# Mutating a nanobody against a TetR-like protein

Our target was the TetR-like C-terminal domain-containing protein from Nocardia fluminea.

Target sequence: MLARPEPTGDLRADLLTELTATRAMLHEPATEQGMRVMIERAAVDPKFAEVKQALYRSGTSAARTTLTEAVARGDLPAELDVDLAIDQLHGPLFFRRLVANRTFDLDYVRAVLDDFLRIHSPKHPRQQGTS

Starting nanobody, numbered sequentially along the chain: EVQLVESGGGLVQPGGSLRLSCTASGMNSFFNSMGWYRQAPGNQRELAATILLNIPKTYADSVKGRFTISRDKNTVYLQMNSLKPEDTAVYYCHLEIFQLGGGDKDYWGQGTQVTVSS

Predicted starting complex, target first:
Amino acid sequence: MLARPEPTGDLRADLLTELTATRAMLHEPATEQGMRVMIERAAVDPKFAEVKQALYRSGTSAARTTLTEAVARGDLPAELDVDLAIDQLHGPLFFRRLVANRTFDLDYVRAVLDDFLRIHSPKHPRQQGTS
Amino acid sequence: EVQLVESGGGLVQPGGSLRLSCTASGMNSFFNSMGWYRQAPGNQRELAATILLNIPKTYADSVKGRFTISRDKNTVYLQMNSLKPEDTAVYYCHLEIFQLGGGDKDYWGQGTQVTVSS
């Protein structure tokens, strides 16, 4: 697992940093192959499922922190479903690489991120409970 | 080529401690299990401890509470405390690389001697 830089408090920049690291891991052959085997084994073996869940928690922890702090600052809606947000940010990357068997570049990462931010942008001054 | 380099064996008095280490190189997958097996003279090789990625999974009953397996990336450690003469054995590092669709591969170190003697 790669260490990531300290968050800056800039939501887009911090999420881009996390998703760029995710892209790098998905394109590293050893990591990519290991993820496929882990998914296969976790489906039928509880010991592998436990390890997969631990890696999931560890691998999404920085993004989760960035999202929760952005909610606290009012940069994202107070009622944001953080689990869904994690899926919206990472899902397209994992699907393209592991299911569609395609590589992708940073333009794809930026497109996914910018679509996420557009969907969750407050319409007016950031307020809890209004979205 | 996968290679396993072991170290940390030696002679120690009963009640003493040793720490074994084993570094794996040449792997092309991060998803694997490492562990330690031991073989005393006249006995079959038997499991001491295993770790899946960095989560300890199995300890032999004879070593529970005294041995601790841990791992940092491609290096696995076995901390052996409260050593007994019965722990005297050649300790072998083991690596199992999991592959899609089966056909997992096993690799063994050359072994490092641990001797617990007064």

Nobody measured binding here; every structure and outcome came from computational prediction.

## I55V+F98E

The I55V+F98E variant was predicted to lose affinity. In the starting binder, Ile55 in CDR2 touched the target's Val51, and Phe98 in CDR3 lay against its Arg41 and Phe48. The variant had no reliable bound structure, so we could not inspect new contacts. Trimming one hydrophobic side chain and replacing another with an acid plausibly undermined the packing, though either could have been responsible.

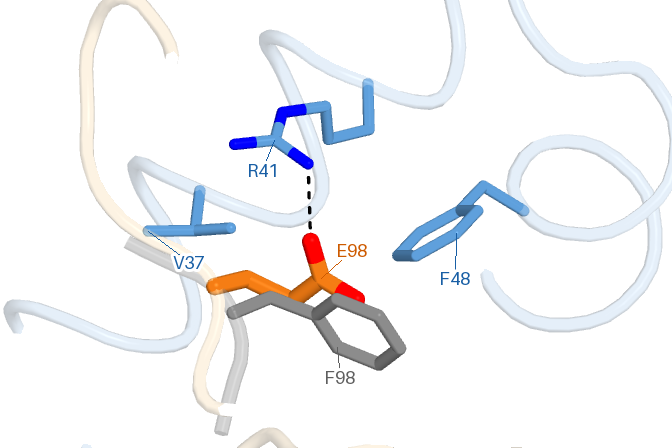
F98E beside the target's Val37, Arg41 and Phe48, with the old side chain in gray, the new in orange and target residues in blue. Dashes in these pictures mark polar contacts in a single prediction; the discussion ignores those that don't recur across predictions.

## S29H+L100R

With S29H+L100R, the binder likely ranked alongside the current lead, still our starting design. Position 29 in CDR1 only grazed the target either way. In CDR3, Arg100 kept leucine's packing on the target's Arg36, Val37 and Glu40 and added a salt bridge to Glu40, while the binder's Phe98 slipped off Arg41. So an attractive new charge pair brought no net gain, and we kept neither mutation.

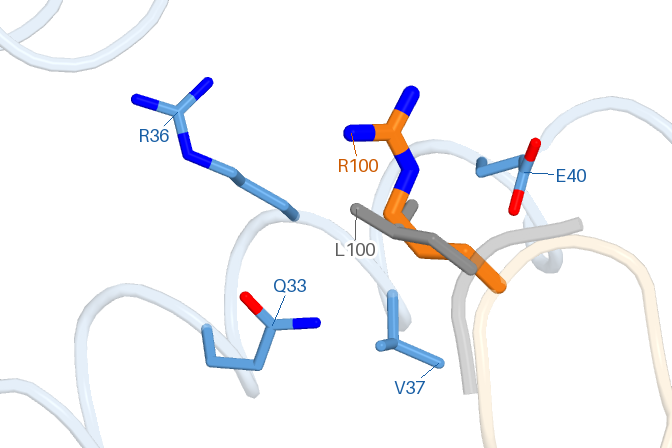
L100R with the target's Gln33, Arg36, Val37 and Glu40.

## N28T+L53G

Predicted binding with N28T+L53G held. Position 28 in CDR1 stayed at the fringe of the interface. In CDR2, Leu53 had rested on the target's Val51 and Leu55, whereas glycine merely brushed Val51. Meanwhile, the binder's Phe31 reached Leu55, perhaps compensating, and its Phe30 left Gly34. The current lead stood.

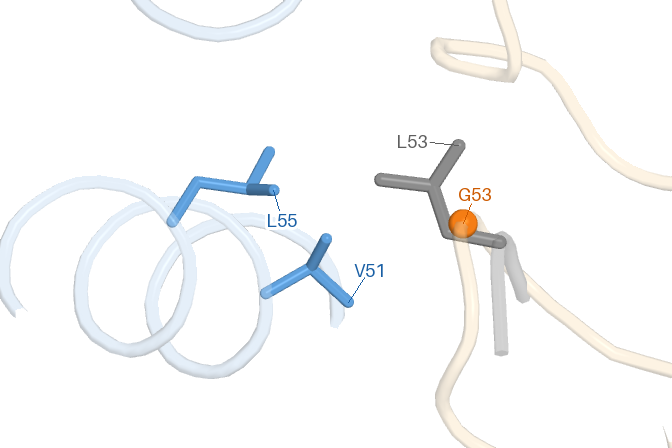
L53G with the target's Val51 and Leu55.

## Q99G

The Q99G variant's affinity was estimated to be higher than that of the current lead. Both glutamine and glycine at this CDR3 position hydrogen-bonded to the target's Arg41 through the backbone, which needs no side chain. The binder's Lys57 actually lost its salt bridge to the target's Glu50, so the contacts did not explain the gain. Perhaps glycine let the loop settle more comfortably. We carried Q99G forward.

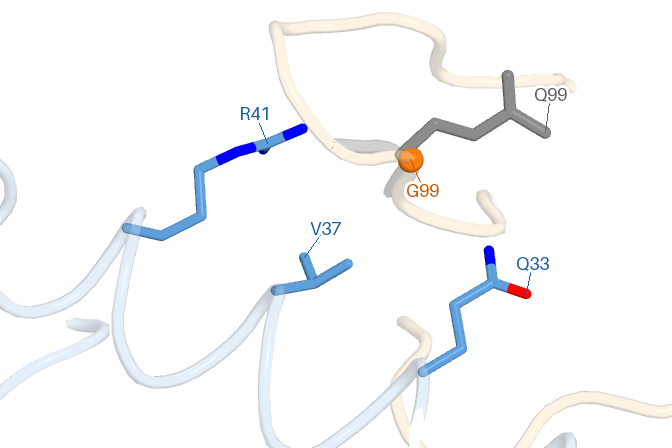
Q99G with the target's Gln33, Val37 and Arg41.

## L53M

For the L53M variant, the computed strength of binding persisted. Methionine kept leucine's contact with the target's Val51 but gave up Leu55. Together with the earlier glycine, this suggested that binder position 53 was fairly forgiving. Leucine stayed.

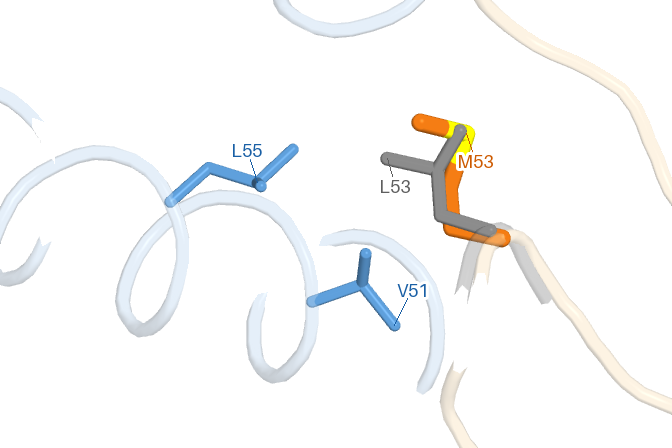
L53M with the target's Val51 and Leu55.

## N28T

On its own, N28T was predicted to cost the binder affinity. Asn28 had skimmed the target's Glu28 and Ala30, and threonine skimmed Ala30 and Gln33. Elsewhere, the binder's Phe30 gained the target's Met35, and its Lys57 traded packing on Lys47 for the Glu50 salt bridge. None of this clearly explained the loss. The same mutation had been tolerated alongside L53G in the starting design, so context apparently mattered. We kept asparagine.

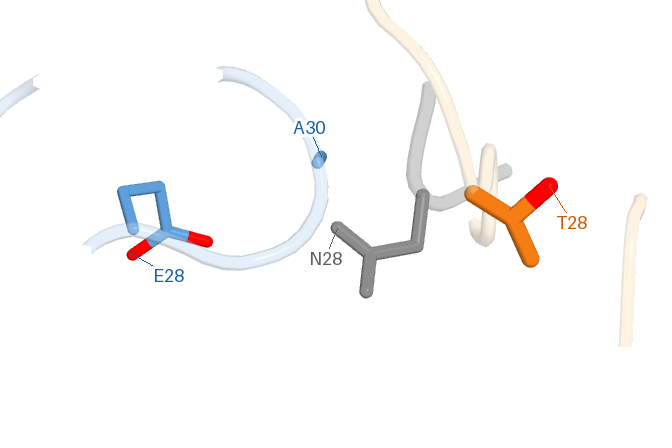
N28T with the target's Glu28 and Ala30.

## F30W+L100F

With F30W+L100F, the binder likely ranked level with the current lead. Phe30 in CDR1 had covered the target's Thr31 and Gly34. The larger tryptophan also reached Met35, Met38 and Leu55, and its backbone hydrogen-bonded to that of Ala30. Phe100 covered the same target residues as leucine, while the binder's Phe98 lost Arg41. Despite the broader footprint, the pair offered no advantage, and we set it aside.

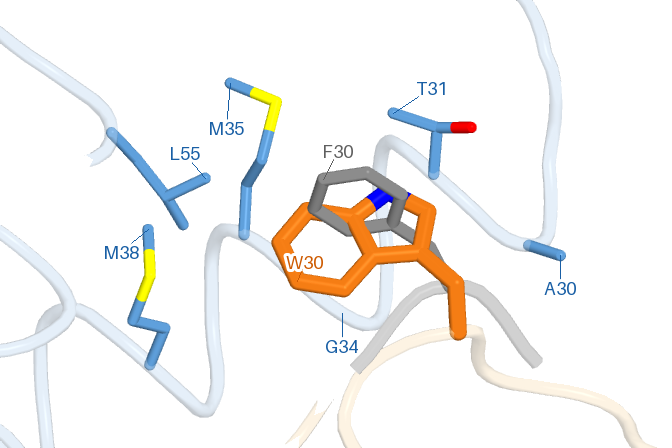
F30W with the target's Ala30, Thr31, Gly34, Met35, Met38 and Leu55.

## F30L

Modelled binding with F30L worsened. Leucine touched the target's Ala30 and Thr31 but no longer covered Gly34. Now, a glycine in a helix leaves a shallow, open patch where a flat ring can lie. Phenylalanine and tryptophan had both reached it, and the smaller, branched leucine presumably fitted less well. Phe30 remained.

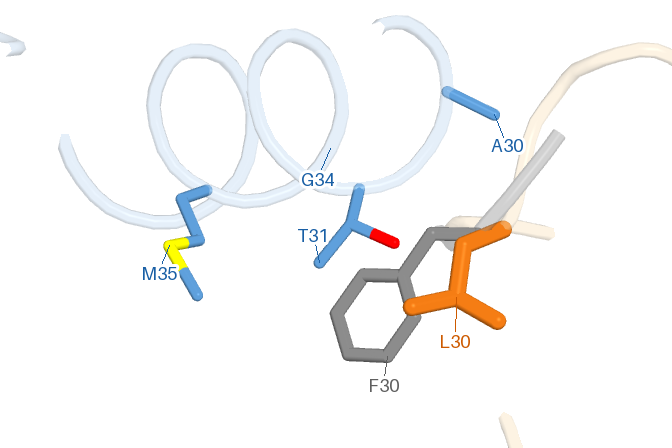
F30L with the target's Ala30, Thr31, Gly34 and Met35.

## G101S

The G101S variant's affinity was estimated to be lower than that of the current lead. Glycine and serine at this CDR3 position made the same backbone hydrogen bond to the target's Glu40, and the hydroxyl added no contact. That left the decline without an evident cause, and we stayed with the Q99G design.

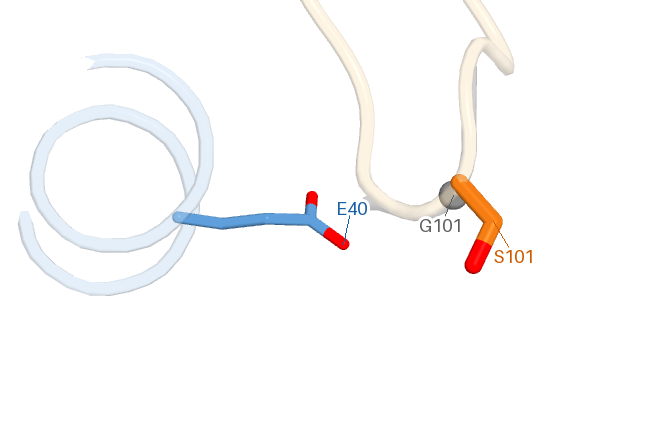
G101S with the target's Glu40.

## P56R+G101S

For the P56R+G101S variant, the predicted strength of binding grew. Pro56 in CDR2 had made a backbone hydrogen bond to the target's Lys47. Arginine instead packed along Lys47 and formed a salt bridge with Glu50, using both its long hydrocarbon stem and its charged tip. Next door, the binder's Ile55 gained the target's Ala54 and Leu55, while its Lys57 left Lys47. Ser101 kept the backbone bond to Glu40.

Remember that G101S alone had fared worse on this same background, so we could credit P56R with the difference. Both mutations entered the current lead.

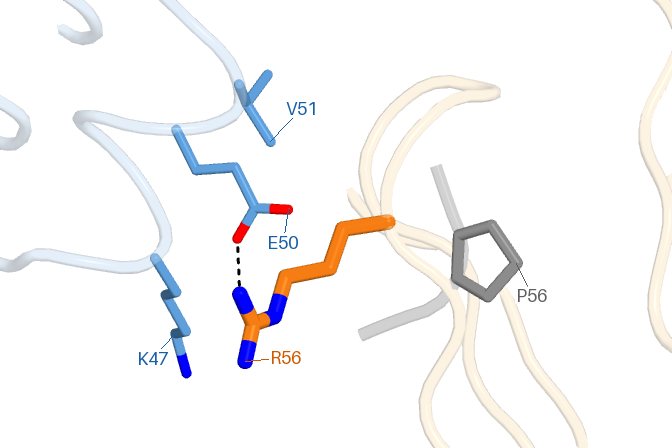
P56R with the target's Lys47, Glu50 and Val51.

## F30L+L100I

The F30L+L100I variant was expected to lose affinity. Leu30 again missed the target's Gly34, holding only Thr31. Ile100 kept Arg36 and Val37 but, unlike leucine, missed Glu40. The binder's Phe31 also came away from the target's Val37 and Phe48. Thinner packing in both loops was a plausible cause, but since F30L had already hurt alone, we could not judge the isoleucine. We dropped both.

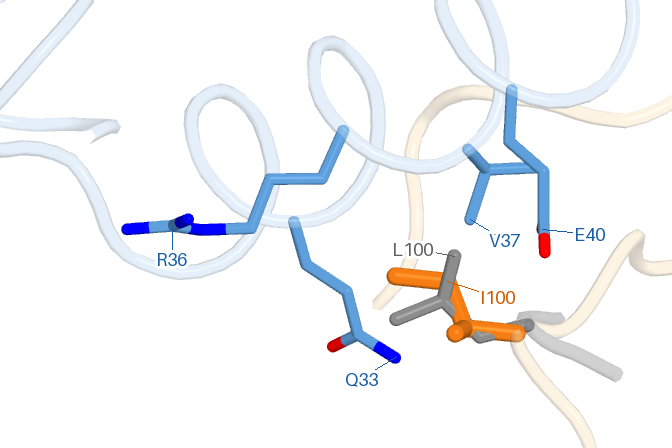
L100I with the target's Gln33, Arg36, Val37 and Glu40.

## L52I+L100F

With L52I+L100F, the binder likely ranked above the current lead. Leu52 in CDR2 had by now been packing only on the target's Val51. Isoleucine, branching closer to the backbone, reached Lys47 and Phe48 as well. Phe100 preserved the contacts with Arg36, Val37 and Glu40, and the binder's Phe98 again lost Arg41. A snugger CDR2 was a tempting explanation, but neither mutation was tested alone. We carried both forward.

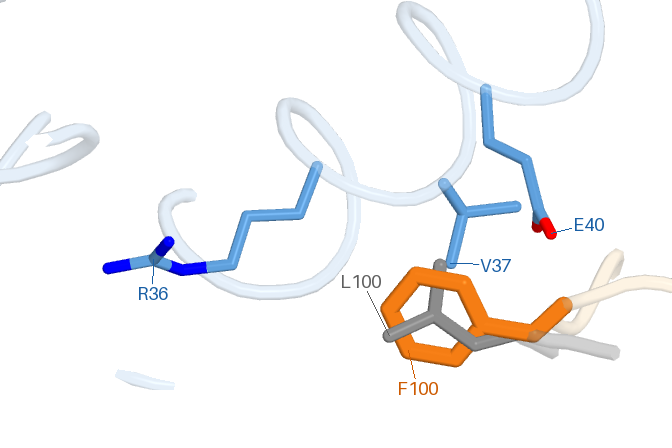
L100F with the target's Arg36, Val37 and Glu40.

## I52L+D104L

Predicted binding with I52L+D104L worsened sharply. Back as leucine, position 52 kept the target's Phe48 and Val51 but lost Lys47. In CDR3, Asp104 had formed a salt bridge with the target's Arg41, which the uncharged leucine scarcely reached. The binder's Phe30 also left Leu55, and its Arg56 shifted its packing from Val51 to Glu50. Because earlier leads had managed with Leu52, the broken salt bridge was the stronger suspect, though we never isolated it. Neither mutation was kept.

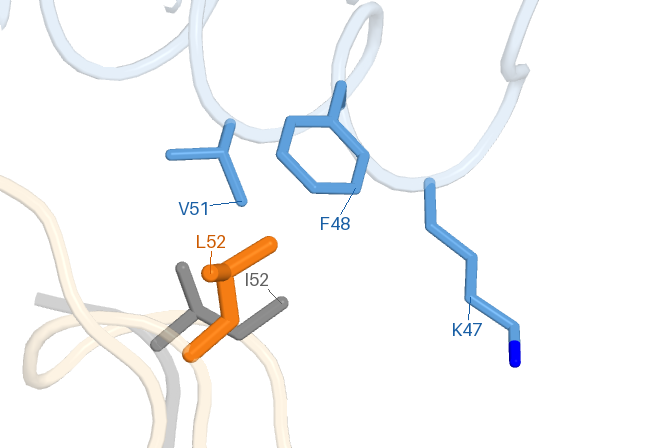
I52L with the target's Lys47, Phe48 and Val51.

## G103N

The G103N variant's affinity was estimated to exceed that of the current lead. Neither glycine nor asparagine at this CDR3 position made steady contact with the target. Nearby, however, the binder's Ser101 gained a hydrogen bond to the target's Glu40 in addition to its backbone bond. Replacing a flexible glycine may have steadied the loop and positioned the serine. This variant became the current lead.

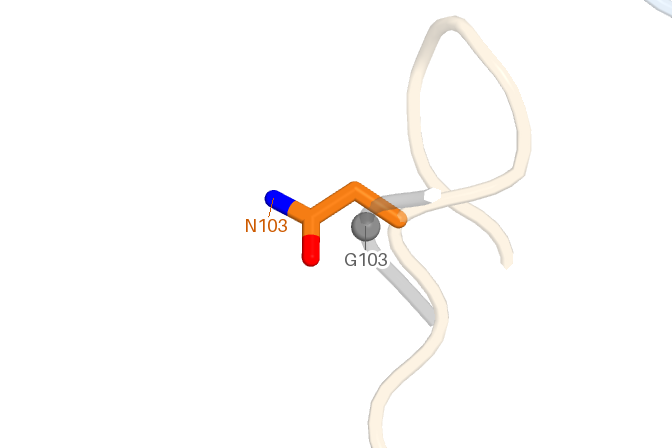
G103N, with no target residue close enough to be drawn.

## I55Y

For the I55Y variant, the modelled strength of binding persisted. Ile55 had packed on the target's Val51, Ala54 and Leu55. The longer tyrosine kept Ala54 and Leu55, gave up Val51, and both touched and hydrogen-bonded to Ser58. Gain and loss seemed to cancel, and we retained isoleucine.

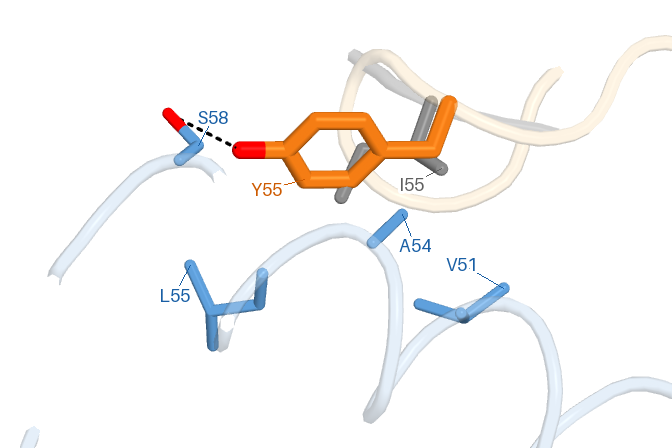
I55Y with the target's Val51, Ala54, Leu55 and Ser58.

## The resulting design

The best design overall carried L52I+P56R+Q99G+L100F+G101S+G103N. It was predicted to bind far better than the starting nanobody, with a confidently modelled interface.

Final sequence: EVQLVESGGGLVQPGGSLRLSCTASGMNSFFNSMGWYRQAPGNQRELAATIILNIRKTYADSVKGRFTISRDKNTVYLQMNSLKPEDTAVYYCHLEIFGFSGNDKDYWGQGTQVTVSS

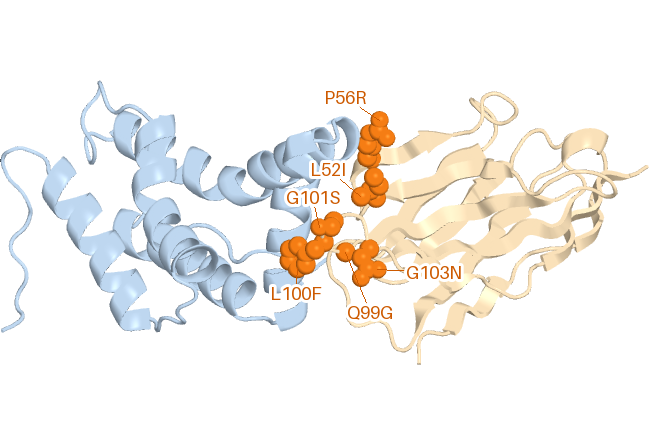
The whole final complex, with the target in pale blue, the binder in pale orange and side chains that differ from the start as orange spheres.

## What this target wants from a binder

So what did the predictions favor? First, hydrophobic cover for the target's helices. The binder's Phe30 lay over Thr31, Gly34 and Leu55, its Phe31 over Gly34, Val37, Met38 and Phe48, and its Phe98 against Phe48. Position 30 seemed to need an aromatic ring. In CDR2, isoleucines at 52 and 55 covered the target's Val51 and its neighbors, with tyrosine tolerated at 55 and some freedom at 53.

Second, they favored complementary charges: the binder's Arg56 for the target's Glu50, and its Asp104 for Arg41.

Third, they favored a CDR3 able to offer backbone hydrogen bonds, from Gly99 to the target's Arg41 and from Ser101 to Glu40. Between them, a large side chain such as Phe100 spanned the target's Arg36, Val37 and Glu40. Ser101 was best kept in the company of Arg56 and Asn103.

The predictions argued against leucine at binder position 30, and against N28T or G101S alone. Less directly, since these came in pairs, they warned against an acid at 98 or losing the acid at 104. And extra contacts by themselves never guaranteed stronger predicted binding.